User: Which surface of the target, a DUF1922 domain-containing protein from Nanoarchaeota, does this nanobody cover?

Target: MTYAIIKCPHCKKLFIKEIRSKKTLERSITCKICGKNFKIISKKYGNTIIKTFEDIRVAQVYLRKLTEEYYRK

Starting nanobody: QVQLQESGGGLVQAGGSLRLSCAASGRTYSIYEMGWFRQAPGTEREFVAAINRSDGDTYYADSVKGRFTISIDKAKNTVYLQMNSLKPEDTAVYYCAAAYILFPRGEYDYWGQGTQVTVSS

Predicted complex (target, then binder):
Amino acid sequence: MTYAIIKCPHCKKLFIKEIRSKKTLERSITCKICGKNFKIISKKYGNTIIKTFEDIRVAQVYLRKLTEEYYRK
Amino acid sequence: QVQLQESGGGLVQAGGSLRLSCAASGRTYSIYEMGWFRQAPGTEREFVAAINRSDGDTYYADSVKGRFTISIDKAKNTVYLQMNSLKPEDTAVYYCAAAYILFPRGEYDYWGQGTQVTVSS
């Protein structure tokens, strides 16, 4: 199992997506936050994957750290 | 659909330095991570260093930490391996590799032809 942290090119927010096969990277996905569609990898947006993990718990911890640093005052 | 071309290999004396380059072409916008592997005769290919294109995080094999530095020039789609304090055991063919996702972890999608590095005593 591979879990990707993806940056939505529309709203710029981060979410976790499970990648079950490399063919998934050729399809559009829906942003979990703003609901807009985009391809994970495309010429327009490049590679939207920030980082991948084999363990969902590690991915969740990493996402929380990025989110906390974004809102840290 | 990504092509990788290594350069900068050669013969160097122990304690010396070399800088390897790897230029990527083709669908370079798809690259997630680039790295270097090496293989000496009679051994398995081993990981040397990698850099995540998105956040710039670097990873090193324990055997090269403190001596080798990986870096990237995104504008040129080129990754570099600065090799300092070279030892005879660093002698190998060095391969550039790239992935558009590491799935499974450690599996790279594209490989260069390799460049020979020879470190003499």

Expert: It covers the target's I50–T52 strand, the loop residues from I41 to I49, and a patch around I19 and the helical K22 and L25. Numbering runs sequentially along each chain, not by an antibody scheme. Every structure and binding effect here is computed, not measured.

User: Each step makes swaps in the nanobody and is compared with the current lead. What does I101F do in CDR3?

Expert: I101 rests against the target's I19, K22, L25, I49 and T52. The swap comes out ahead in the prediction and gives the current lead. F101 keeps those neighbours and reaches the target's T2, although the binder's F103 loses S21 and K22. The ring probably fills this largely nonpolar patch more fully.

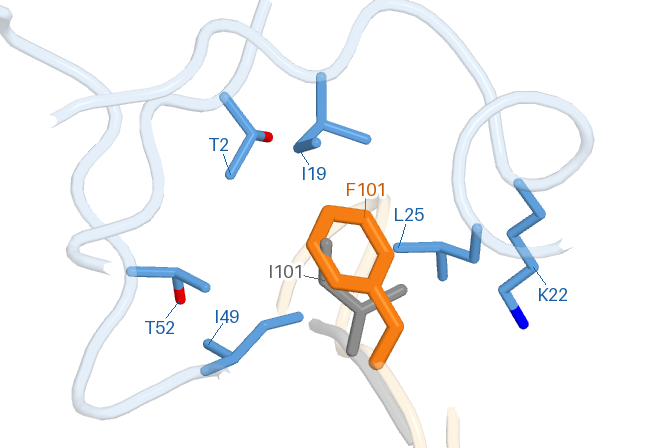
I101F beside target T2, I19, K22, L25, I49 and T52, with the old side chain gray, the new one orange and the target blue. In every panel, a dashed line is a polar contact in that particular model; only those that persist from model to model count as bonds in the text.

User: What about its neighbour, with Y100L?

Expert: Y100 lies against the target's K22, L25 and I41, and its backbone hydrogen-bonds to N47. The predicted effect is neutral, so the lead stays. Leucine keeps only the backbone bond, while the binder's S54 loses its packing with I50 and D55 its bond to Y62. The ring seems dispensable.

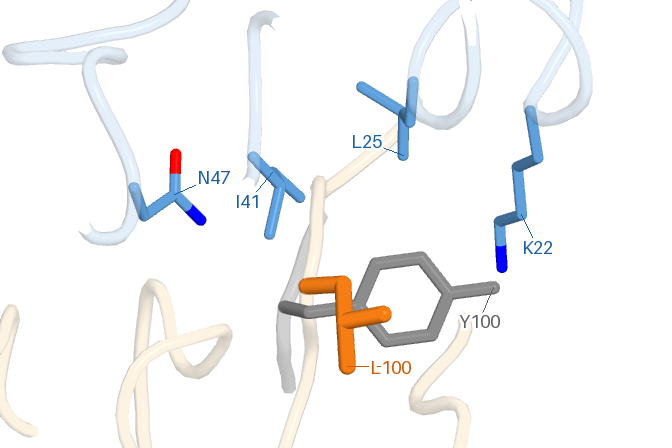
Y100L with target K22, L25, I41 and N47.

User: And I31L, in CDR1?

Expert: I31 only grazes the target's N47. The variant comes out level in the prediction and is not kept. Leucine grazes N47 too, so the exchange probably alters little at the interface.

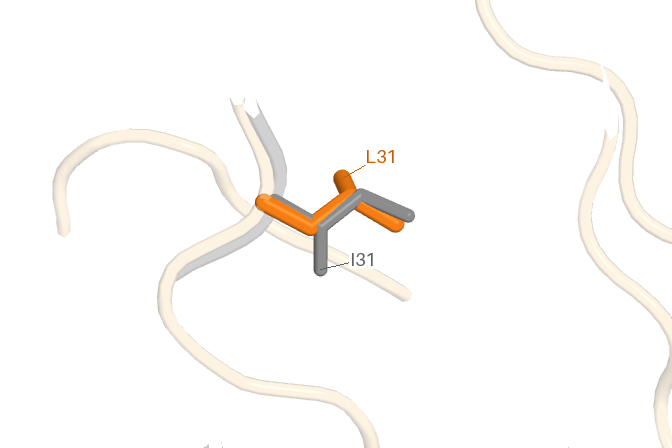
I31L, with no target residue near enough to draw.

User: How does Y32T fare, in the same loop?

Expert: Y32 leans on the target's I49 and K51 and hydrogen-bonds to T52, including its backbone. The predicted effect is negative, and the swap is dropped. Threonine contacts N47 instead. The binder's N52 gains a bond to the I50 backbone, while Y100 loses K22. Threonine is probably too short to reach the strand.

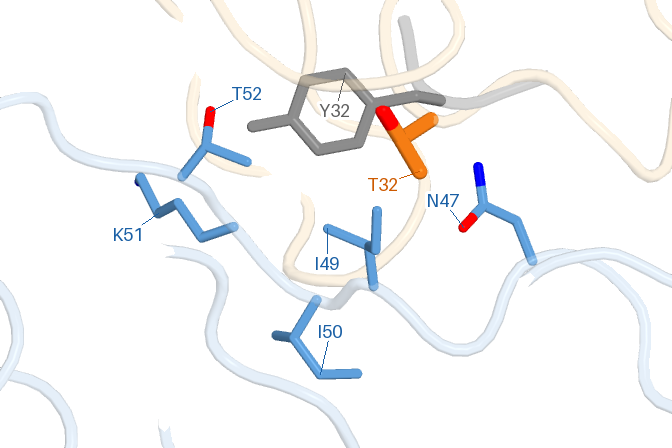
Y32T with target N47, I49, I50, K51 and T52.

User: What happens with S30N+S54F?

Expert: S30 bonds through its backbone to the target's N47, while S54 in CDR2 touches I50 and hydrogen-bonds to its backbone. The pair falls far behind in the prediction and is discarded. The variant has no reliable placement on the target. Phenylalanine lacks a hydroxyl and might crowd the strand, but either swap could be responsible.

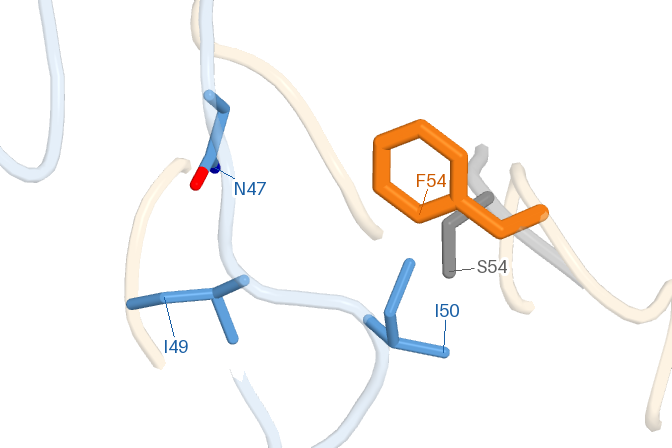
S54F with target N47, I49 and I50.

User: And Y32S+Y59W?

Expert: Y32 spans the target's I49, K51 and T52, and Y59 in CDR2 hydrogen-bonds to K51. This variant comes out behind in the prediction, leaving the lead unchanged. Serine merely brushes N47 and I49, and tryptophan lies against K51 without the bond, though the binder's N52 again gains a bond to I50. The result fits a need for a large residue at 32, but W59 may contribute.

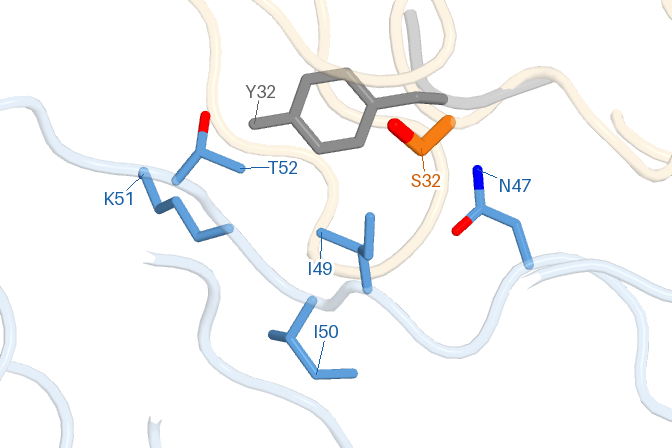
Y32S with target N47, I49, I50, K51 and T52.

User: What does Y29H+S54R+D55N do?

Expert: Y29 in CDR1 nestles against the target's I41, S42, K43 and G46, and pairs backbone to backbone with N47. S54 bonds to I50, while D55 in CDR2 forms a salt bridge with K51 and a hydrogen bond with Y62. The predicted effect is strongly negative, so none is kept. The pose becomes uncertain. Removing an acid and adding arginine near K51 could hurt, as could losing the tyrosine.

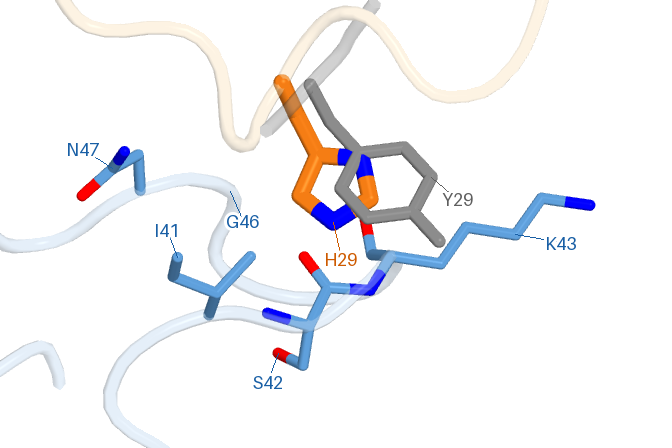
Y29H, laid onto the earlier design's pose, with target I41, S42, K43, G46 and N47.

User: What about Y29D alone?

Expert: Y29 covers the target's loop from I41 to N47. The swap lands far behind in the prediction and is set aside. No trustworthy pose emerges. A short, charged aspartate probably cannot replace the ring's broad contact, even with the target's K43 nearby.

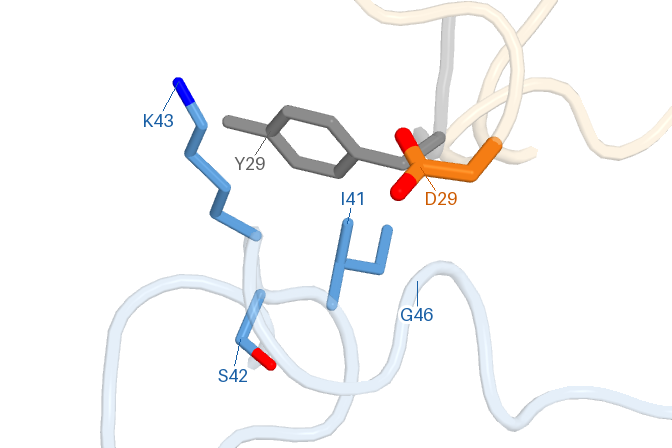
Y29D with target I41, S42, K43 and G46.

User: And I31P?

Expert: I31 has only its faint contact with the target's N47. The predicted effect is large and negative, and the lead stands. The binder's placement is unresolved, and that faint contact cannot explain why. Since leucine is tolerated, proline may distort the backbone that presents the binder's Y29, S30 and Y32.

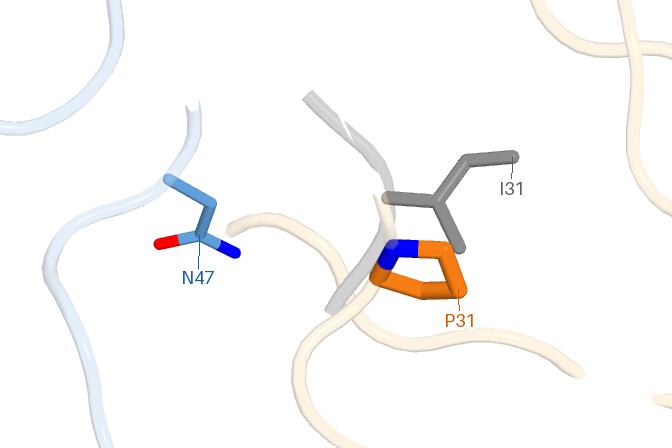
I31P with target N47.

User: How does S30T+Y32F+F101Y compare?

Expert: S30 bonds to the target's N47, Y32 bonds to T52, and F101 fills the patch around I19 and L25. Together the swaps come out behind in the prediction and are dropped. T30 keeps its bond and touches I41, and Y101 keeps its packing and adds a hydrogen bond to T2. F32 still meets I49 and K51 but loses the bonds to T52. The missing hydroxyl is a plausible cause, though it is not tested alone.

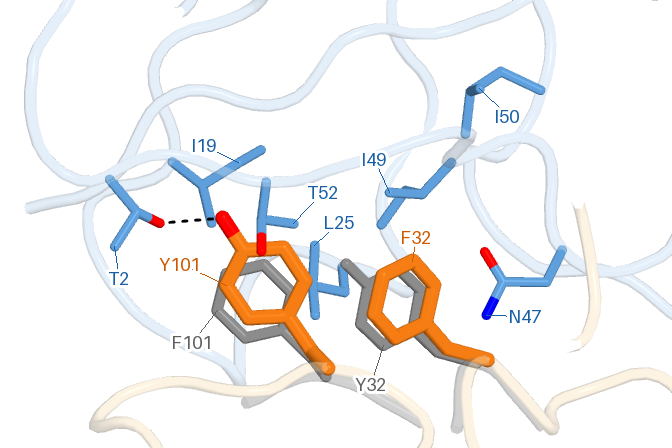
F101Y and Y32F with target T2, I19, L25, N47, I49, I50 and T52.

User: What of N52A+Y59E+F101S?

Expert: In the lead, the binder's N52 in CDR2 just skims the target's I50 and K51. Y59 bonds to K51, and F101 occupies the nonpolar patch. The prediction puts this variant far behind, so it is not kept. It has no dependable pose. A small polar serine may leave the patch uncovered, but the other swaps cloud that reading.

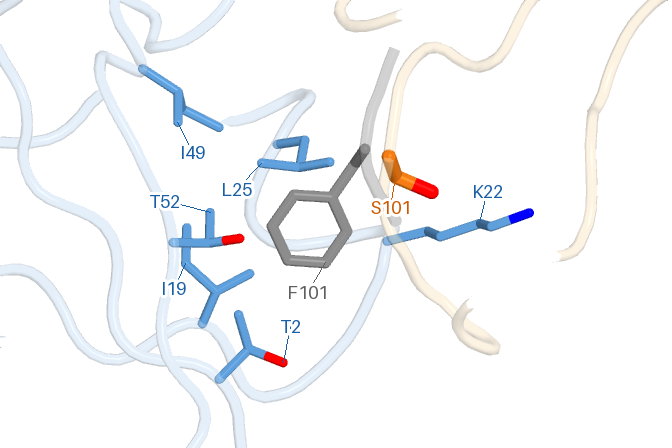
F101S with target T2, I19, K22, L25, I49 and T52.

User: And S30L+F101V?

Expert: S30 makes its backbone bond to the target's N47, and F101 touches T2, I19, K22, L25, I49 and T52. The predicted effect is negative, and the lead is retained. The model cannot place this variant with confidence. Leucine might crowd the target's loop or valine might cover too little, and the pair cannot tell us which.

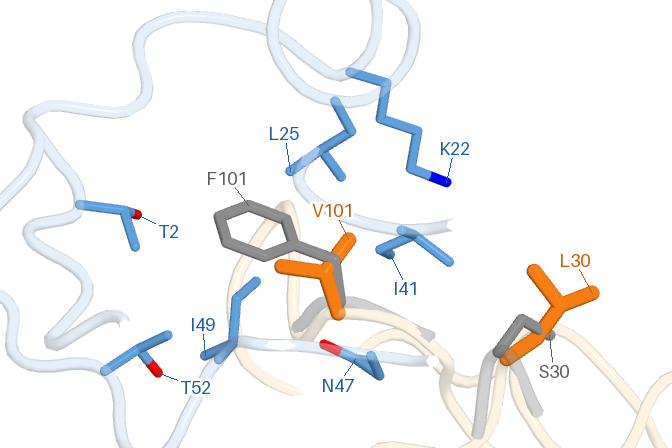
F101V and S30L with target T2, K22, L25, I41, N47, I49 and T52.

User: What does N52Y+Y59D do in CDR2?

Expert: The binder's N52 lightly touches the target's I50 and K51, and Y59 bonds to K51. The pair comes out far behind in the prediction and is discarded. No settled pose appears. Both variants with an acid at 59 fare poorly, hinting that opposite charge near K51 is not enough, though both also alter binder position 52.

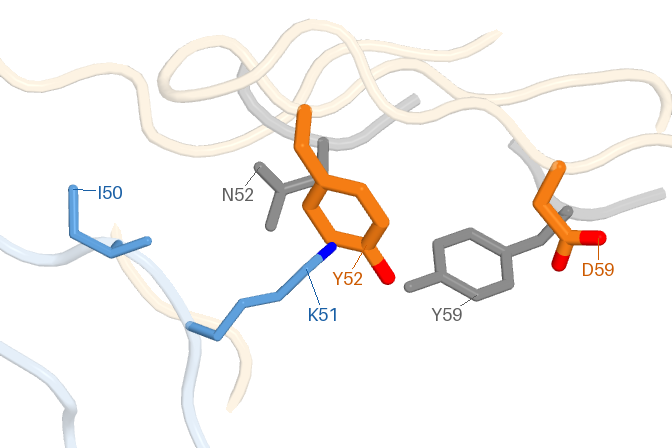
N52Y and Y59D with target I50 and K51.

User: How about Y29F+D55Y+R105Y?

Expert: Y29 covers the target's I41 loop, D55 engages K51 and Y62, and R105 in CDR3 grazes the target's E54. The predicted effect is strongly negative, so the lead stays. The pose is again unreliable. Phenylalanine preserves the ring, so the cause may be its missing hydroxyl or the loss of charges that complement the target.

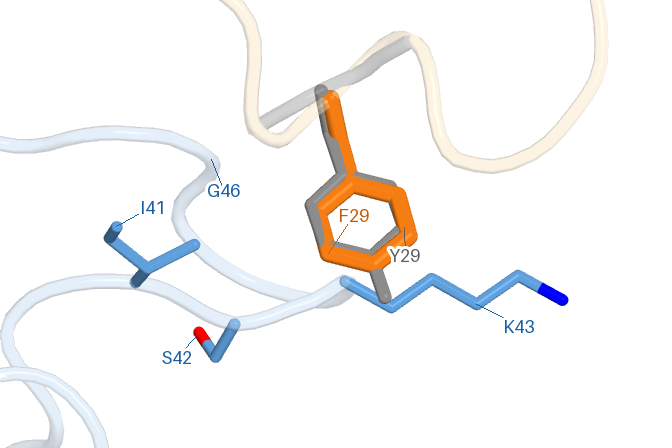
Y29F with target I41, S42, K43 and G46.

User: And Y29S+S54I?

Expert: Y29 rests on the target's I41, S42, K43 and G46, and S54 bonds to the I50 backbone. This pair trails far behind in the prediction and is dropped. There is no credible pose to inspect. Shrinking position 29 fits the Y29D result, but isoleucine also removes a hydroxyl beside the strand.

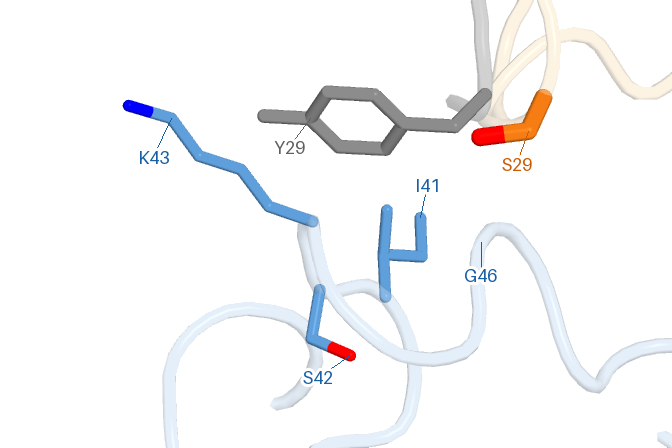
Y29S with target I41, S42, K43 and G46.

User: What happens with R27Q+N52R+F101V?

Expert: R27 in CDR1 has no lasting target contact, N52 skims the target's I50 and K51, and F101 fills the nonpolar patch. The combination comes out ahead in the prediction and becomes the current lead.

Q27 still makes no steady contact, R52 lies against K51 despite their like charges, and V101 touches just K22 and L25. The binder's D55 and D57 lose their salt bridges to K51, and D55 its bond to Y62. Meanwhile, its F103 regains S21 and forms a backbone hydrogen bond with K22, and R105 settles against E54. Valine may let CDR3 sit differently, but it also appears in a variant that falls behind. The contacts do not clearly explain the gain, and no single swap earns the credit.

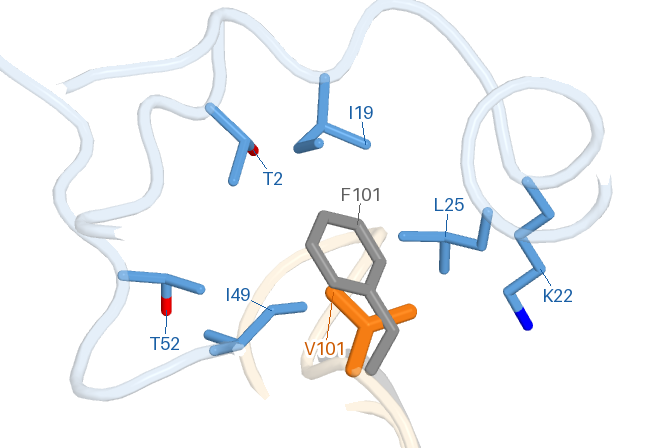
F101V with target T2, I19, K22, L25, I49 and T52.

User: And Y100N+F103L, in CDR3?

Expert: Y100 touches the target's K22, L25 and I41 and bonds through its backbone to N47. F103 meets T2, S21 and K22, with a backbone bond to K22. The predicted effect is positive, and both swaps enter the current lead. N100 keeps only the N47 bond, and L103 only the packing with S21 and K22. Fewer contacts do not explain an improvement, though the result agrees with Y100L that the ring at 100 is optional.

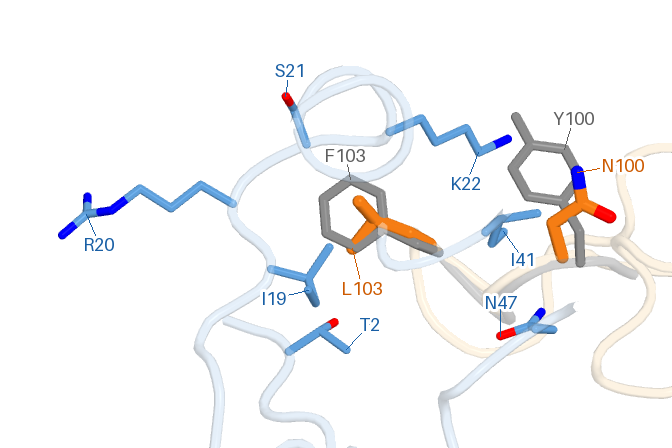
F103L and Y100N with target T2, I19, R20, S21, K22, I41 and N47.

User: Which design is best overall, and what does this target want?

Expert: The best carries R27Q+N52R+Y100N+I101V+F103L. It comes out far ahead of the start in the prediction, with a moderately confident interface.

Final nanobody: QVQLQESGGGLVQAGGSLRLSCAASGQTYSIYEMGWFRQAPGTEREFVAAIRRSDGDTYYADSVKGRFTISIDKAKNTVYLQMNSLKPEDTAVYYCAAANVLLPRGEYDYWGQGTQVTVSS

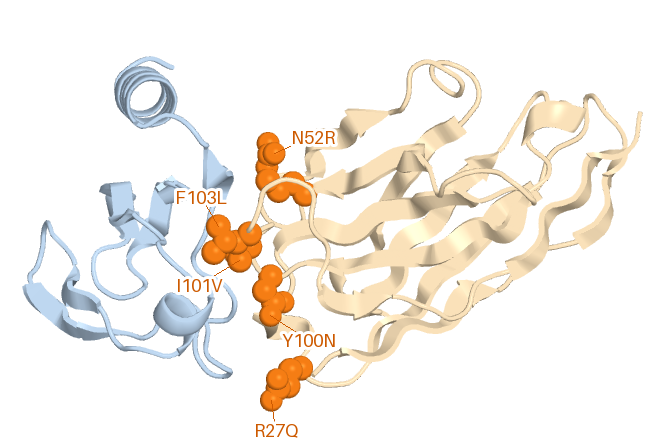
The whole final complex, with the target pale blue, the binder pale orange and side chains that differ from the start as orange spheres.

The predictions favor tyrosine at binder position 29, covering the target's I41 loop, and at 32, where the ring meets I49 and K51 and the hydroxyl can reach T52. They favor keeping the backbone bonds from binder positions 29, 30 and 100 to the target's N47, and probably serine at 30 and 54, although swaps there are never tested alone.

In CDR3, they favor a nonpolar residue at 101 against the target's K22, L25 and I49, with the best size depending on the other swaps. Leucine serves at 103, and 100 needs no ring. The binder's D109 pairs with K22 and its R105 touches E54, whereas salt bridges to K51 appear optional. The clearest things to avoid are aspartate at 29, proline at 31 and a small side chain at 32.